Engineer: The surface our antibody Fv covers is a helix end, the loop after it and part of the C-terminal helix of a DUF3223 domain-containing protein from Gammaproteobacteria.

The target is: MGKAKPVTIAGRMFTSQGEAQDYFKSQKKELLPEGPIKEGLLFNALKDVYERYCDNSPGYELNGRLITAFSVDFEKRKIGNSWVTHPCYKVHFSNNEIRPFSVDKAVQSVANSTK

The starting Fv is: VH: EVQLQQSGPELVQPGASVKISCKTSGYDFTRYAMHWVKQSHGKSLEWIGGIGTYDDTTSYKQSFKDKATLTVDKSSSTAYMELNSLTSEDSAVYYCATPYFAYWGQGTLVTVSA VL: DILLTQSPAILSVSPGERVSFSCRASQSVYRFLHWFQQRINGSPRLLIEYASQLASGIPSRFSGSGSGTDFTLTINSVESEDIADYYCQQRLSIPSTFGSGTKLEIK

A model of the two together, with the target as the first chain:
């Protein structure tokens, strides 16, 4: 049984966690051939969800970093017994760090917060 | 306002375990991680680890991975740290703290009798 | 791990004097260095965030400066209530680390 809670991200309401996750997944495909984004609706949505996710990620809180961009790039992942490359969202910070993150986990964290 | 209230002091024997509680109020417990810090007498502060209060994701300093276990109880807005196999080197004051270390518990003294 | 070295270990000054505390990081932490005060039997108290930003409720006689690897906490005119241990902290990389501390004594 799925968790059909509405979730609001950057002022946009999604009817469920899954709808929000599907939105970001579709945008990942669109962004993959492009360079980093630094503004706009997708940027604001990613920024909102990532910031809220970080506060509950011990040791990975923002700690004064400013988010400057988001991109999609390939990451090596172990799937079963083999390595594959997967497109992955990456956050760019003001101190020139670039960090991959799971948008599905970020949306899940935000969608299931009770407060 | 924001309060982190820790359980009282513990006097224990070597080899025992203790479980320290950190009960919170005045903010959304499940929105923010909880961090734990050790301070031995006359020594600096040492980060032990932290726990995501929504999803129980943990992060530990390597030297504490086999010493400390962090848990939460969402329904009571309480975080816990269990320390196992205590030795005299574990005698210290232990603190819970919010992210960015703006709010701290009052500390819990653990004394391991020689 | 990023090592934070504080010096000196003890500062002994008269009321009204200006004092400075040093913290040196083993690698650049940019501006992500924070300062805490701990009075005897008390919990740490956040004084300065991000090298130079005064935390809420902290008197203006406290200030911070520096970036990269060298950081300074300054009390412009020391008061008796400032008797405490002072620690620097970084949270840029895991594990978060604290300096060894500097004890302030008033004579």
């Amino acid at each position: 049984m799925g968790k059909a809670k509405p979730v609001t991200i950057a002022g946009r309401m999604f009817t469920s966690q899954g709808e929000a996750q599907d939105y970001f997944k579709s945008q990942k495909k669109e962004l993959l051939p492009e360079g980093p984004i630094k503004e706009g609706l997708l940027f604001n949505a990613l920024k909102d969800v990532y910031e809220r996710y970080c506060d509950n990620s011990p040791g990975y809180e923002l700690n004064g970093r400013l988010i400057t961009a988001f991109s999609v790039d390939f990451e090596k992942r172990k799937i079963g017994n083999s390595w594959v490359t997967h497109p992955c969202y990456k956050v760019h910070f003001s101190n020139n760090e670039i960090r991959p993150f799971s948008v599905d986990k970020a949306v899940q964290s935000v969608a299931n917060s009770t407060k | 306002e924001v309060q982190l209230q820790q359980s009282g002091p513990e006097l224990v024997q070597p080899g025992a375990s203790v479980k320290i509680s950190c009960k919170t109020s005045g903010y959304d417990f499940t929105r923010y991680a909880m961090h734990w810090v050790k301070q031995s007498h006359g020594k600096s502060l040492e980060w032990i680890g932290g726990i995501g209060t929504y999803d129980d994701t943990t992060s530990y300093k390597q030297s504490f991975k086999d010493k400390a276990t962090l848990t939460v109880d969402k329904s009571s807005s309480t975080a816990y740290m269990e320390l196992n196999s205590l030795t005299s080197e574990d005698s210290a004051v232990y603190y819970c703290a919010t992210p960015y270390f703006a709010y701290w518990g009052q500390g819990t003294l653990v004394t391991v009798s020689a | 791990d990023i090592l934070l070295t504080q010096s000196p270990a003890i500062l002994s000054v008269s009321p009204g004097e200006r004092v400075s505390f040093s913290c040196r990081a083993s690698q650049s932490v940019y501006r992500f260095l924070h300062w805490f005060q701990q009075r005897i039997n008390g919990s740490p108290r956040l004084l300065i965030e991000y090298a130079s930003q005064l935390a809420s409720g902290i008197p203006s006689r406290f200030s911070g400066s520096g970036s990269g690897t060298d950081f300074t906490l300054t009390i412009n005119s020391v008061e008796s209530e400032d008797i405490a241990d002072y620690y620097c902290q970084q949270r840029l990389s895991i594990p978060s680390t604290f300096g060894s501390g500097t004890k302030l004594e008033i004579k």

Analyst: Every structure and outcome here is computed rather than measured. Numbering is sequential along each chain. H: and L: mark the heavy and light chains, and target residues have no prefix.

Engineer: What about L:phenylalanine 32 to leucine? The ring rests on Gly64 and Arg65.

Analyst: Predicted binding is stronger, making this the incumbent, the design we build on. Leucine touches the same residues, while L:Arg91 loses a backbone hydrogen bond to Asn63. The contacts don't explain the gain.

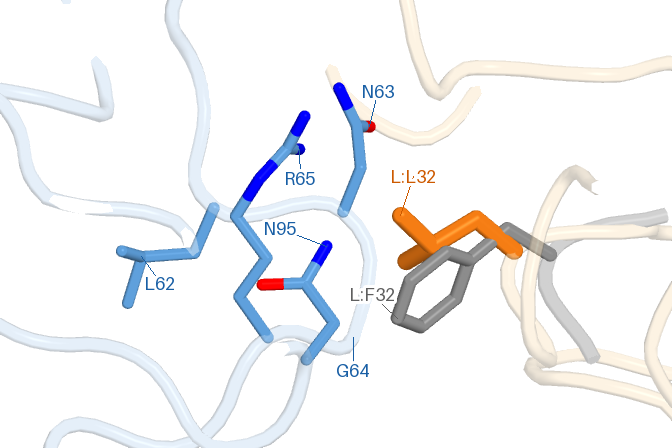
L:phenylalanine 32 to leucine near Gly64 and Arg65, with the old side chain gray, the new orange and the target blue. Throughout, dashed lines are the polar contacts of just the one model drawn; the discussion ignores those that don't recur across predictions.

Engineer: And H:tyrosine 32 to lysine? The tyrosine lies against Asp55.

Analyst: Predicted binding is about the same, so tyrosine stays. Lysine forms a salt bridge with Asp55, perhaps just offsetting the lost ring packing.

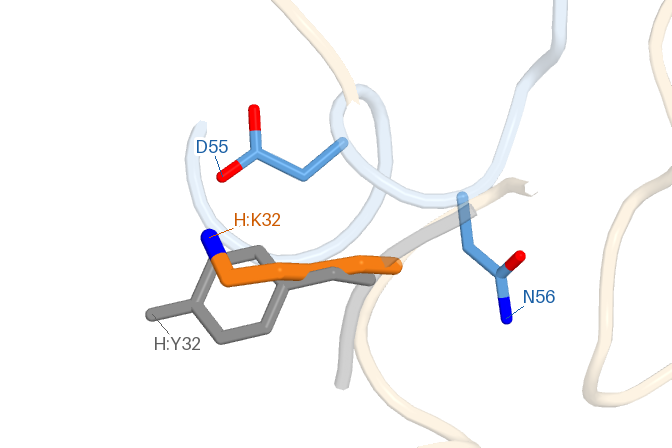
H:tyrosine 32 to lysine beside Asp55 and Asn56.

Engineer: Take H:glycine 50 to alanine and H:glycine 52 to valine. Both glycines graze Pro58, the latter also Asn56.

Analyst: The pair is predicted to destabilize the complex greatly. No reliable binding pose emerges, possibly because the added bulk crowds the target loop.

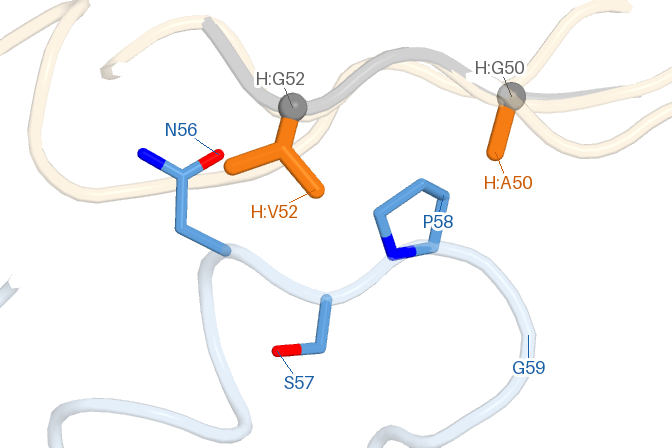
H:glycine 50 to alanine and H:glycine 52 to valine, overlaid on the earlier pose near Asn56 and Pro58.

Engineer: What of H:arginine 31 to aspartate with L:isoleucine 94 to valine? The arginine brushes Asp55, Asn56 and Ser113, and the isoleucine covers Gly59 and Tyr60.

Analyst: Predicted binding is weaker, and the incumbent stands. The geometry is uncertain, and this step cannot separate the substitutions.

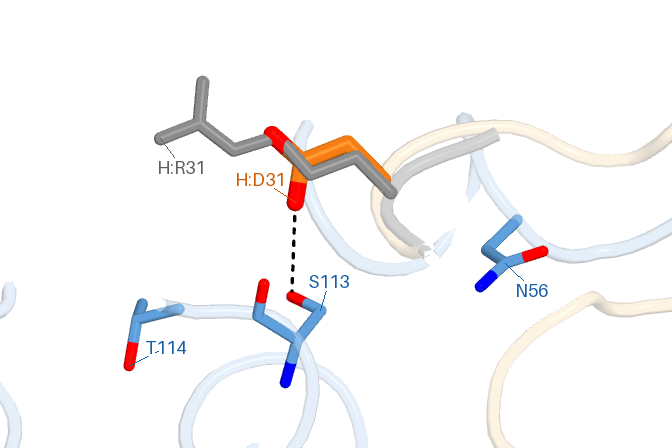
H:arginine 31 to aspartate near Asn56, Ser113 and Thr114.

Engineer: And L:leucine 92 to methionine? Its backbone hydrogen-bonds to Arg65.

Analyst: That leaves predicted binding essentially unchanged, so leucine remains. Methionine keeps the bond, which needs no particular side chain, and reaches Glu97 without evident benefit.

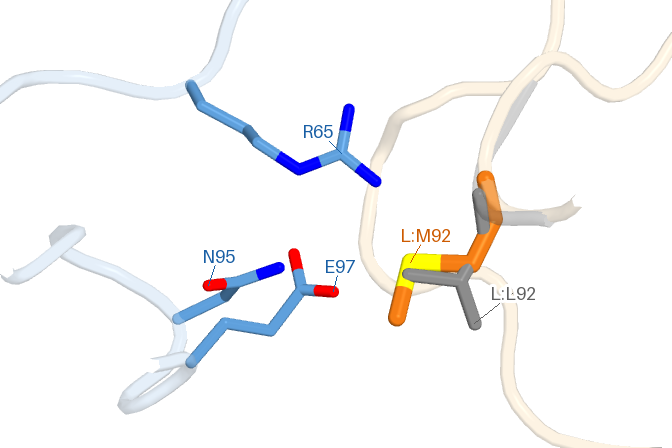
L:leucine 92 to methionine near Arg65 and Glu97.

Engineer: How about L:leucine 92 to phenylalanine, at Arg65, with L:isoleucine 94 to leucine, at Gly59 and Tyr60?

Analyst: Predicted binding is much weaker, with no dependable placement. The ring may be too large, or leucine's different branching may fit poorly.

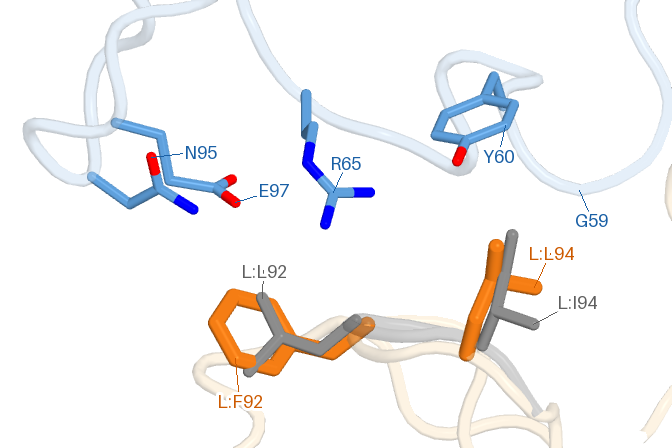
L:leucine 92 to phenylalanine and L:isoleucine 94 to leucine near Gly59, Tyr60 and Arg65.

Engineer: Consider H:arginine 31 to aspartate with H:tyrosine 54 to alanine. The arginine skims Asp55, Asn56 and Ser113, while the tyrosine touches and hydrogen-bonds to Asn112.

Analyst: Together they are predicted to stabilize the complex, and both join the incumbent. Aspartate hydrogen-bonds to Ser113 and Thr114, and alanine nestles against Ser109 and Asn112. A short acceptor plausibly suits those hydroxyl-bearing residues, though either substitution could drive the gain. The earlier valine at L:94 now looks more suspect.

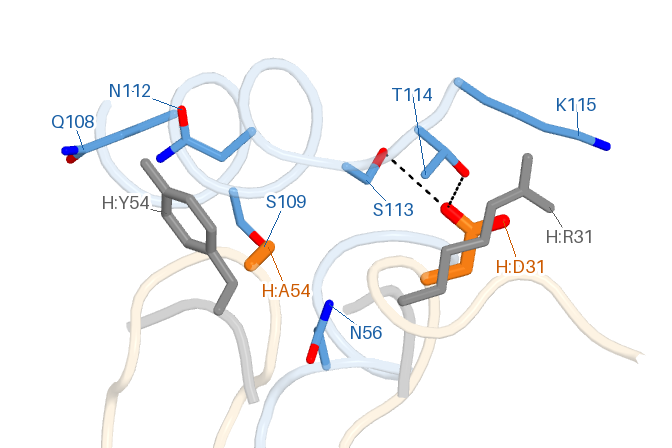
H:arginine 31 to aspartate and H:tyrosine 54 to alanine near Ser109, Asn112 and Ser113.

Engineer: Next come H:aspartate 28 to glutamate, H:threonine 30 to serine and H:glycine 52 to arginine. The aspartate grazes Thr114, and the glycine Asn56 and Pro58. The threonine contacts Ser113 and hydrogen-bonds to Asn56 and Thr114.

Analyst: Predicted binding is far weaker, and no credible pose appears. Arginine may overfill glycine's space, but its effect isn't isolated.

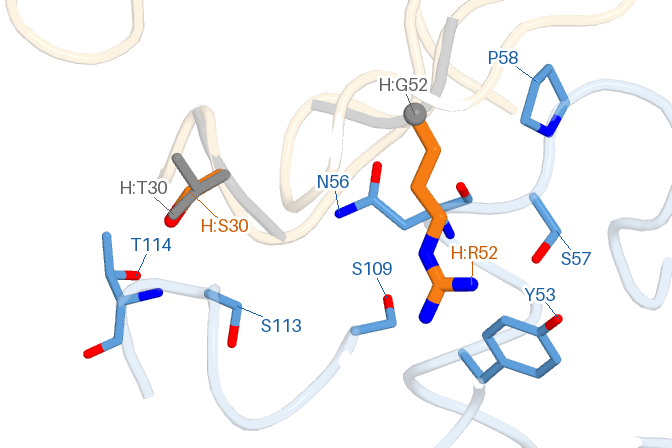
H:threonine 30 to serine and H:glycine 52 to arginine, overlaid on the earlier pose near Asn56 and Ser113.

Engineer: What about H:aspartate 31 to alanine, H:tyrosine 100 to phenylalanine and L:tyrosine 50 to arginine? The aspartate bonds to Ser113 and Thr114. H:Tyr100 hydrogen-bonds to Asp55 and lies against Glu61 and Asn63, while L:Tyr50 covers Asn63 and Gly64.

Analyst: These are predicted to destabilize the complex severely, leaving its arrangement unresolved. Removing two hydrogen-bonding groups may contribute.

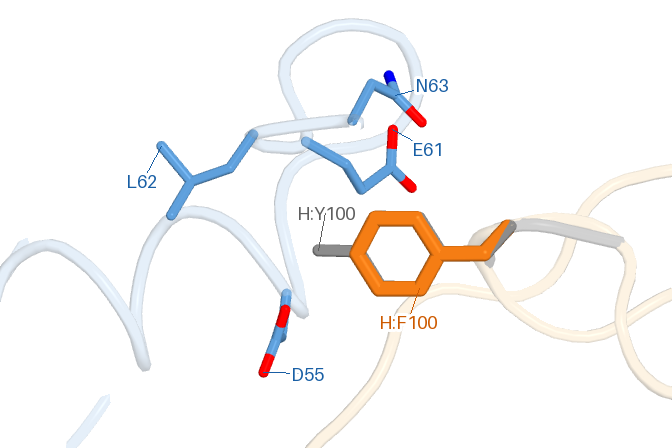
H:tyrosine 100 to phenylalanine, overlaid on the earlier pose near Asp55, Glu61 and Asn63.

Engineer: And H:tyrosine 100 to lysine alone, at those same Asp55, Glu61 and Asn63 contacts?

Analyst: Predicted binding is weaker. Lysine finds no lasting contact, although L:Arg91 regains its bond to Asn63. Charge apparently cannot replace the ring and hydroxyl, even between acidic residues.

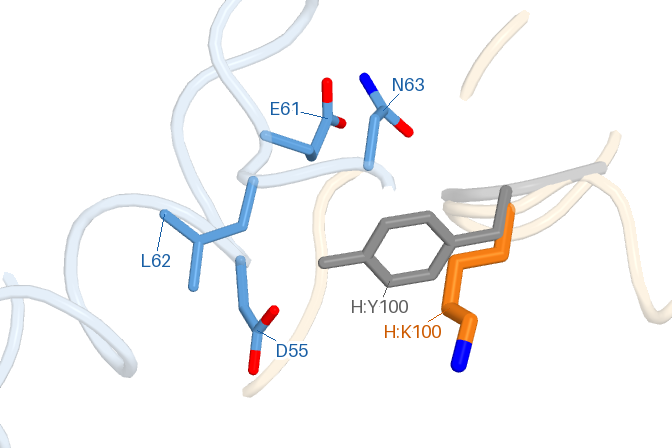
H:tyrosine 100 to lysine near Asp55 and Glu61.

Engineer: Suppose we pair H:proline 99 to leucine with H:tyrosine 100 to aspartate. Both original residues press against Glu61.

Analyst: Much weaker binding is predicted, without a trustworthy pose. Aspartate may repel Asp55 and Glu61, and losing proline may loosen the binder's loop.

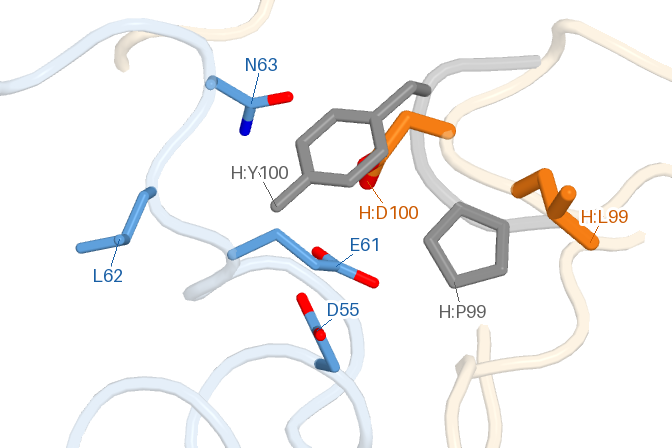
H:proline 99 to leucine and H:tyrosine 100 to aspartate, overlaid on the earlier pose near Asp55 and Glu61.

Engineer: What of H:aspartate 31 to glutamate and H:tyrosine 32 to glutamate? The aspartate bonds to Ser113 and Thr114, and the tyrosine rests on Asp55.

Analyst: Predicted binding is far weaker. The binder shifts to a different pose, where both glutamates only brush the target. Extra negative charge near Asp55 may be responsible.

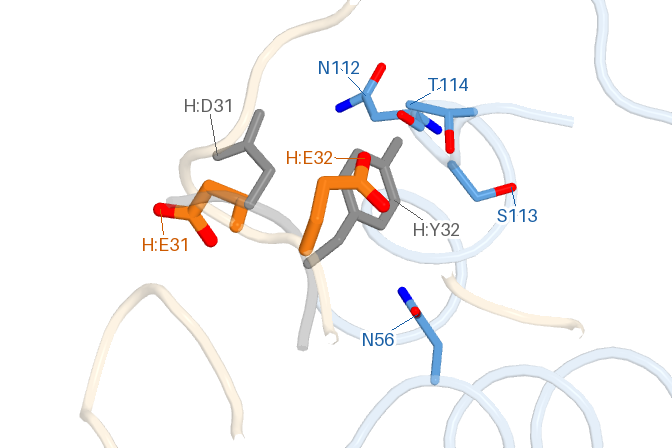
H:aspartate 31 and H:tyrosine 32 to glutamate near Asn56 and Ser113, with the old binder overlaid on the new pose.

Engineer: Take H:glycine 52 to alanine, L:tyrosine 50 to asparagine and L:leucine 92 to methionine. The glycine grazes Asn56 and Pro58, the tyrosine covers Asn63 and Gly64, and the leucine bonds to Arg65.

Analyst: This step is predicted to stabilize the complex and becomes the incumbent. Alanine settles against Asn56, asparagine makes only faint contact, and methionine keeps the backbone bond. H:Tyr100 also gains packing against Asp55. Alanine's methyl may fill a small gap, but no substitution earns sole credit.

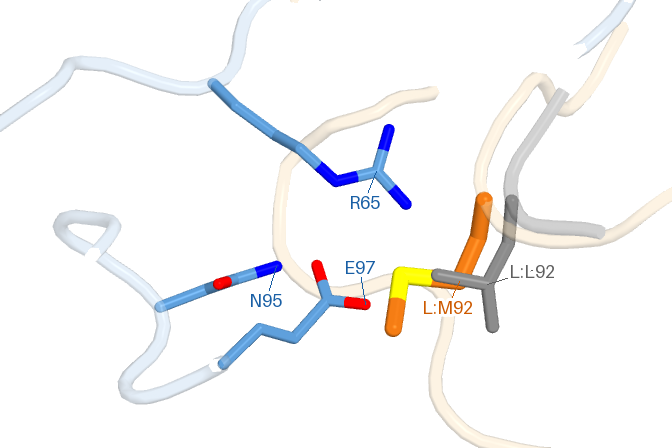
L:leucine 92 to methionine near Arg65, Asn95 and Glu97.

Engineer: How about H:isoleucine 51 to asparagine, H:threonine 53 to asparagine and L:methionine 92 to aspartate? The isoleucine skims Asn56 and Pro58, the threonine hydrogen-bonds to Asn56, and the methionine to Arg65.

Analyst: Predicted binding is much weaker. The side-chain bond from H:53 to Asn56 disappears, as does H:Asp31's bond to Ser113. The new aspartate forms a salt bridge with Arg65 but sits near Glu97. Repulsion and lost bonds probably outweigh that bridge.

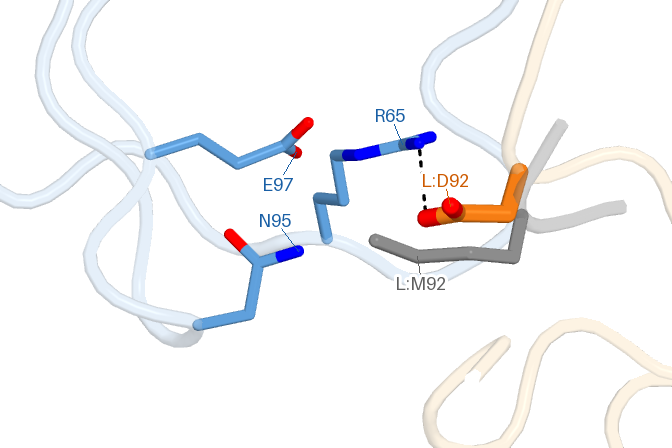
L:methionine 92 to aspartate near Arg65 and Glu97.

Engineer: And H:threonine 53 to glutamine with H:alanine 54 to histidine? The threonine bonds to Asn56, and the alanine touches Asn112.

Analyst: They are predicted to destabilize the complex greatly. Histidine hydrogen-bonds to Asn56 and touches Ser109, but glutamine keeps only the backbone bond, and H:Thr30 loses packing against Ser113. Threonine's hydroxyl again seems hard to replace.

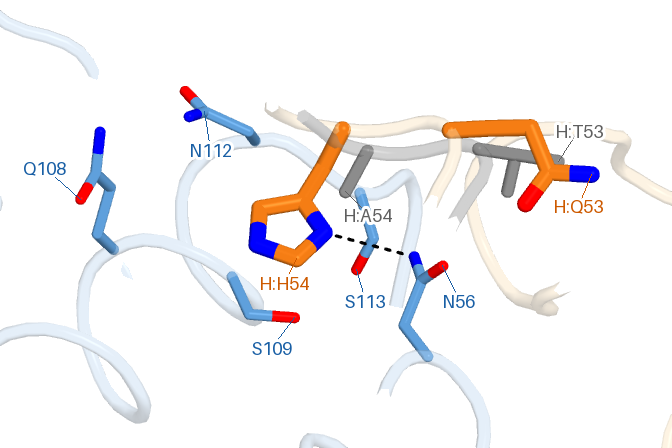
H:threonine 53 to glutamine and H:alanine 54 to histidine near Asn56, Ser109 and Asn112.

Engineer: What about L:isoleucine 94 to arginine, over Gly59 and Tyr60?

Analyst: Far weaker binding is predicted, with no reliable placement. This patch seems to prefer isoleucine's particular nonpolar shape.

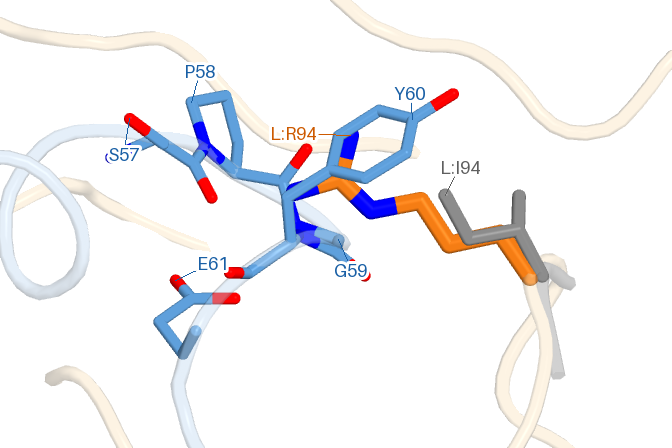
L:isoleucine 94 to arginine, overlaid on the earlier pose near Gly59 and Tyr60.

Engineer: And H:proline 99 to arginine? The proline rests on Glu61.

Analyst: Predicted binding is weaker. Arginine makes no persistent contact despite the nearby acid, suggesting that proline's compact rigidity matters more than charge.

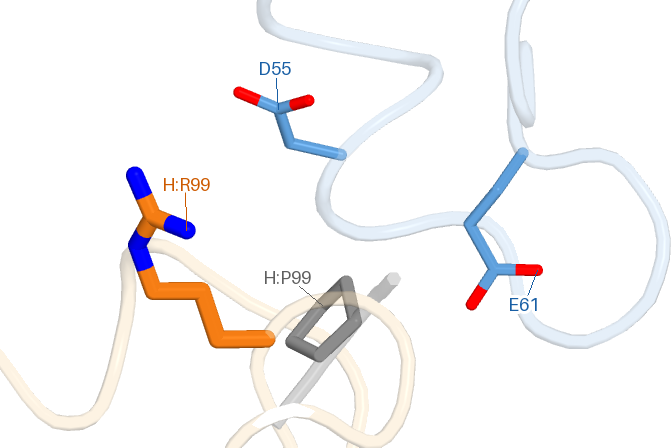
H:proline 99 to arginine near Asp55 and Glu61.

Engineer: Consider H:threonine 30 to valine, H:glycine 50 to leucine and H:alanine 52 to leucine. The threonine bonds to Asn56 and Ser113, the glycine grazes Pro58, and the alanine meets Asn56.

Analyst: The combination is predicted to destabilize the complex severely, and no clear pose forms. The leucines may crowd the loop, while valine lacks threonine's hydroxyl.

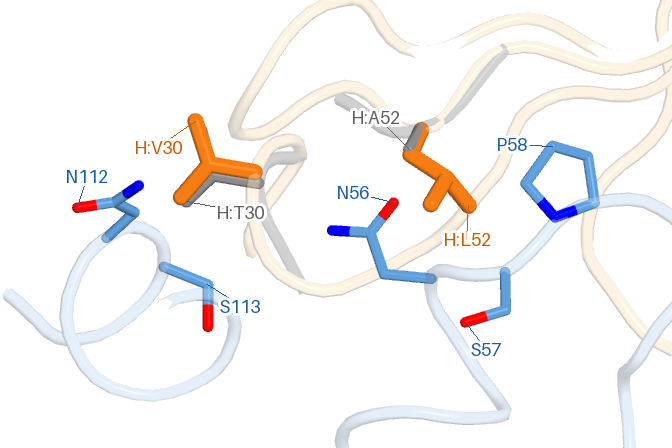
H:threonine 30 to valine and H:alanine 52 to leucine, overlaid on the earlier pose near Asn56 and Ser113.

Engineer: Which design is best overall?

Analyst: The incumbent carrying H:Asp31, H:Ala52, H:Ala54, L:Leu32, L:Asn50 and L:Met92. Its predicted binding is far stronger than the starting Fv's, and its interface is confidently modelled.

Its sequence is: VH: EVQLQQSGPELVQPGASVKISCKTSGYDFTDYAMHWVKQSHGKSLEWIGGIATADDTTSYKQSFKDKATLTVDKSSSTAYMELNSLTSEDSAVYYCATPYFAYWGQGTLVTVSA VL: DILLTQSPAILSVSPGERVSFSCRASQSVYRLLHWFQQRINGSPRLLIENASQLASGIPSRFSGSGSGTDFTLTINSVESEDIADYYCQQRMSIPSTFGSGTKLEIK

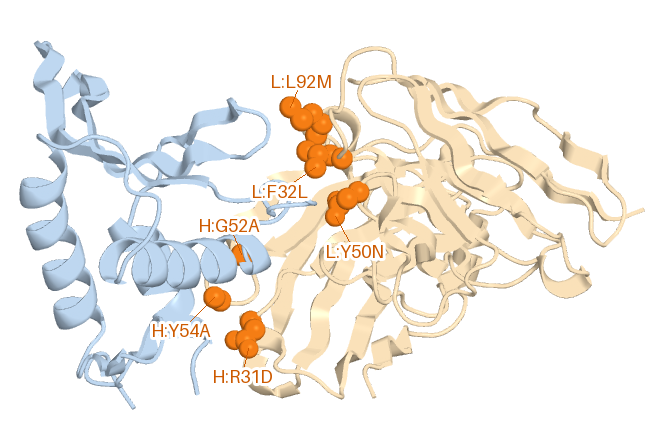
The whole final complex, target pale blue and binder pale orange, with substituted side chains as orange spheres.

Engineer: So what does this target want?

Analyst: The predictions favor a close fit from Asp55 to Arg65. H:Thr30, H:Ala33 and H:Thr53 hydrogen-bond to Asn56, while H:His35 meets Pro58 and Glu61, though H:33 and H:35 go untested. Single substitutions support tyrosine at H:100, proline at H:99, isoleucine at L:94 and leucine at L:32. Combined steps suggest, less certainly, aspartate at H:31, threonine at H:53 and alanines at H:52 and H:54.

The predictions disfavor bulk at H:50, anything larger than alanine at H:52, and charged replacements at H:99, H:100 or L:94. On this surface they reward snug packing and hydrogen bonds from short side chains more than added salt bridges.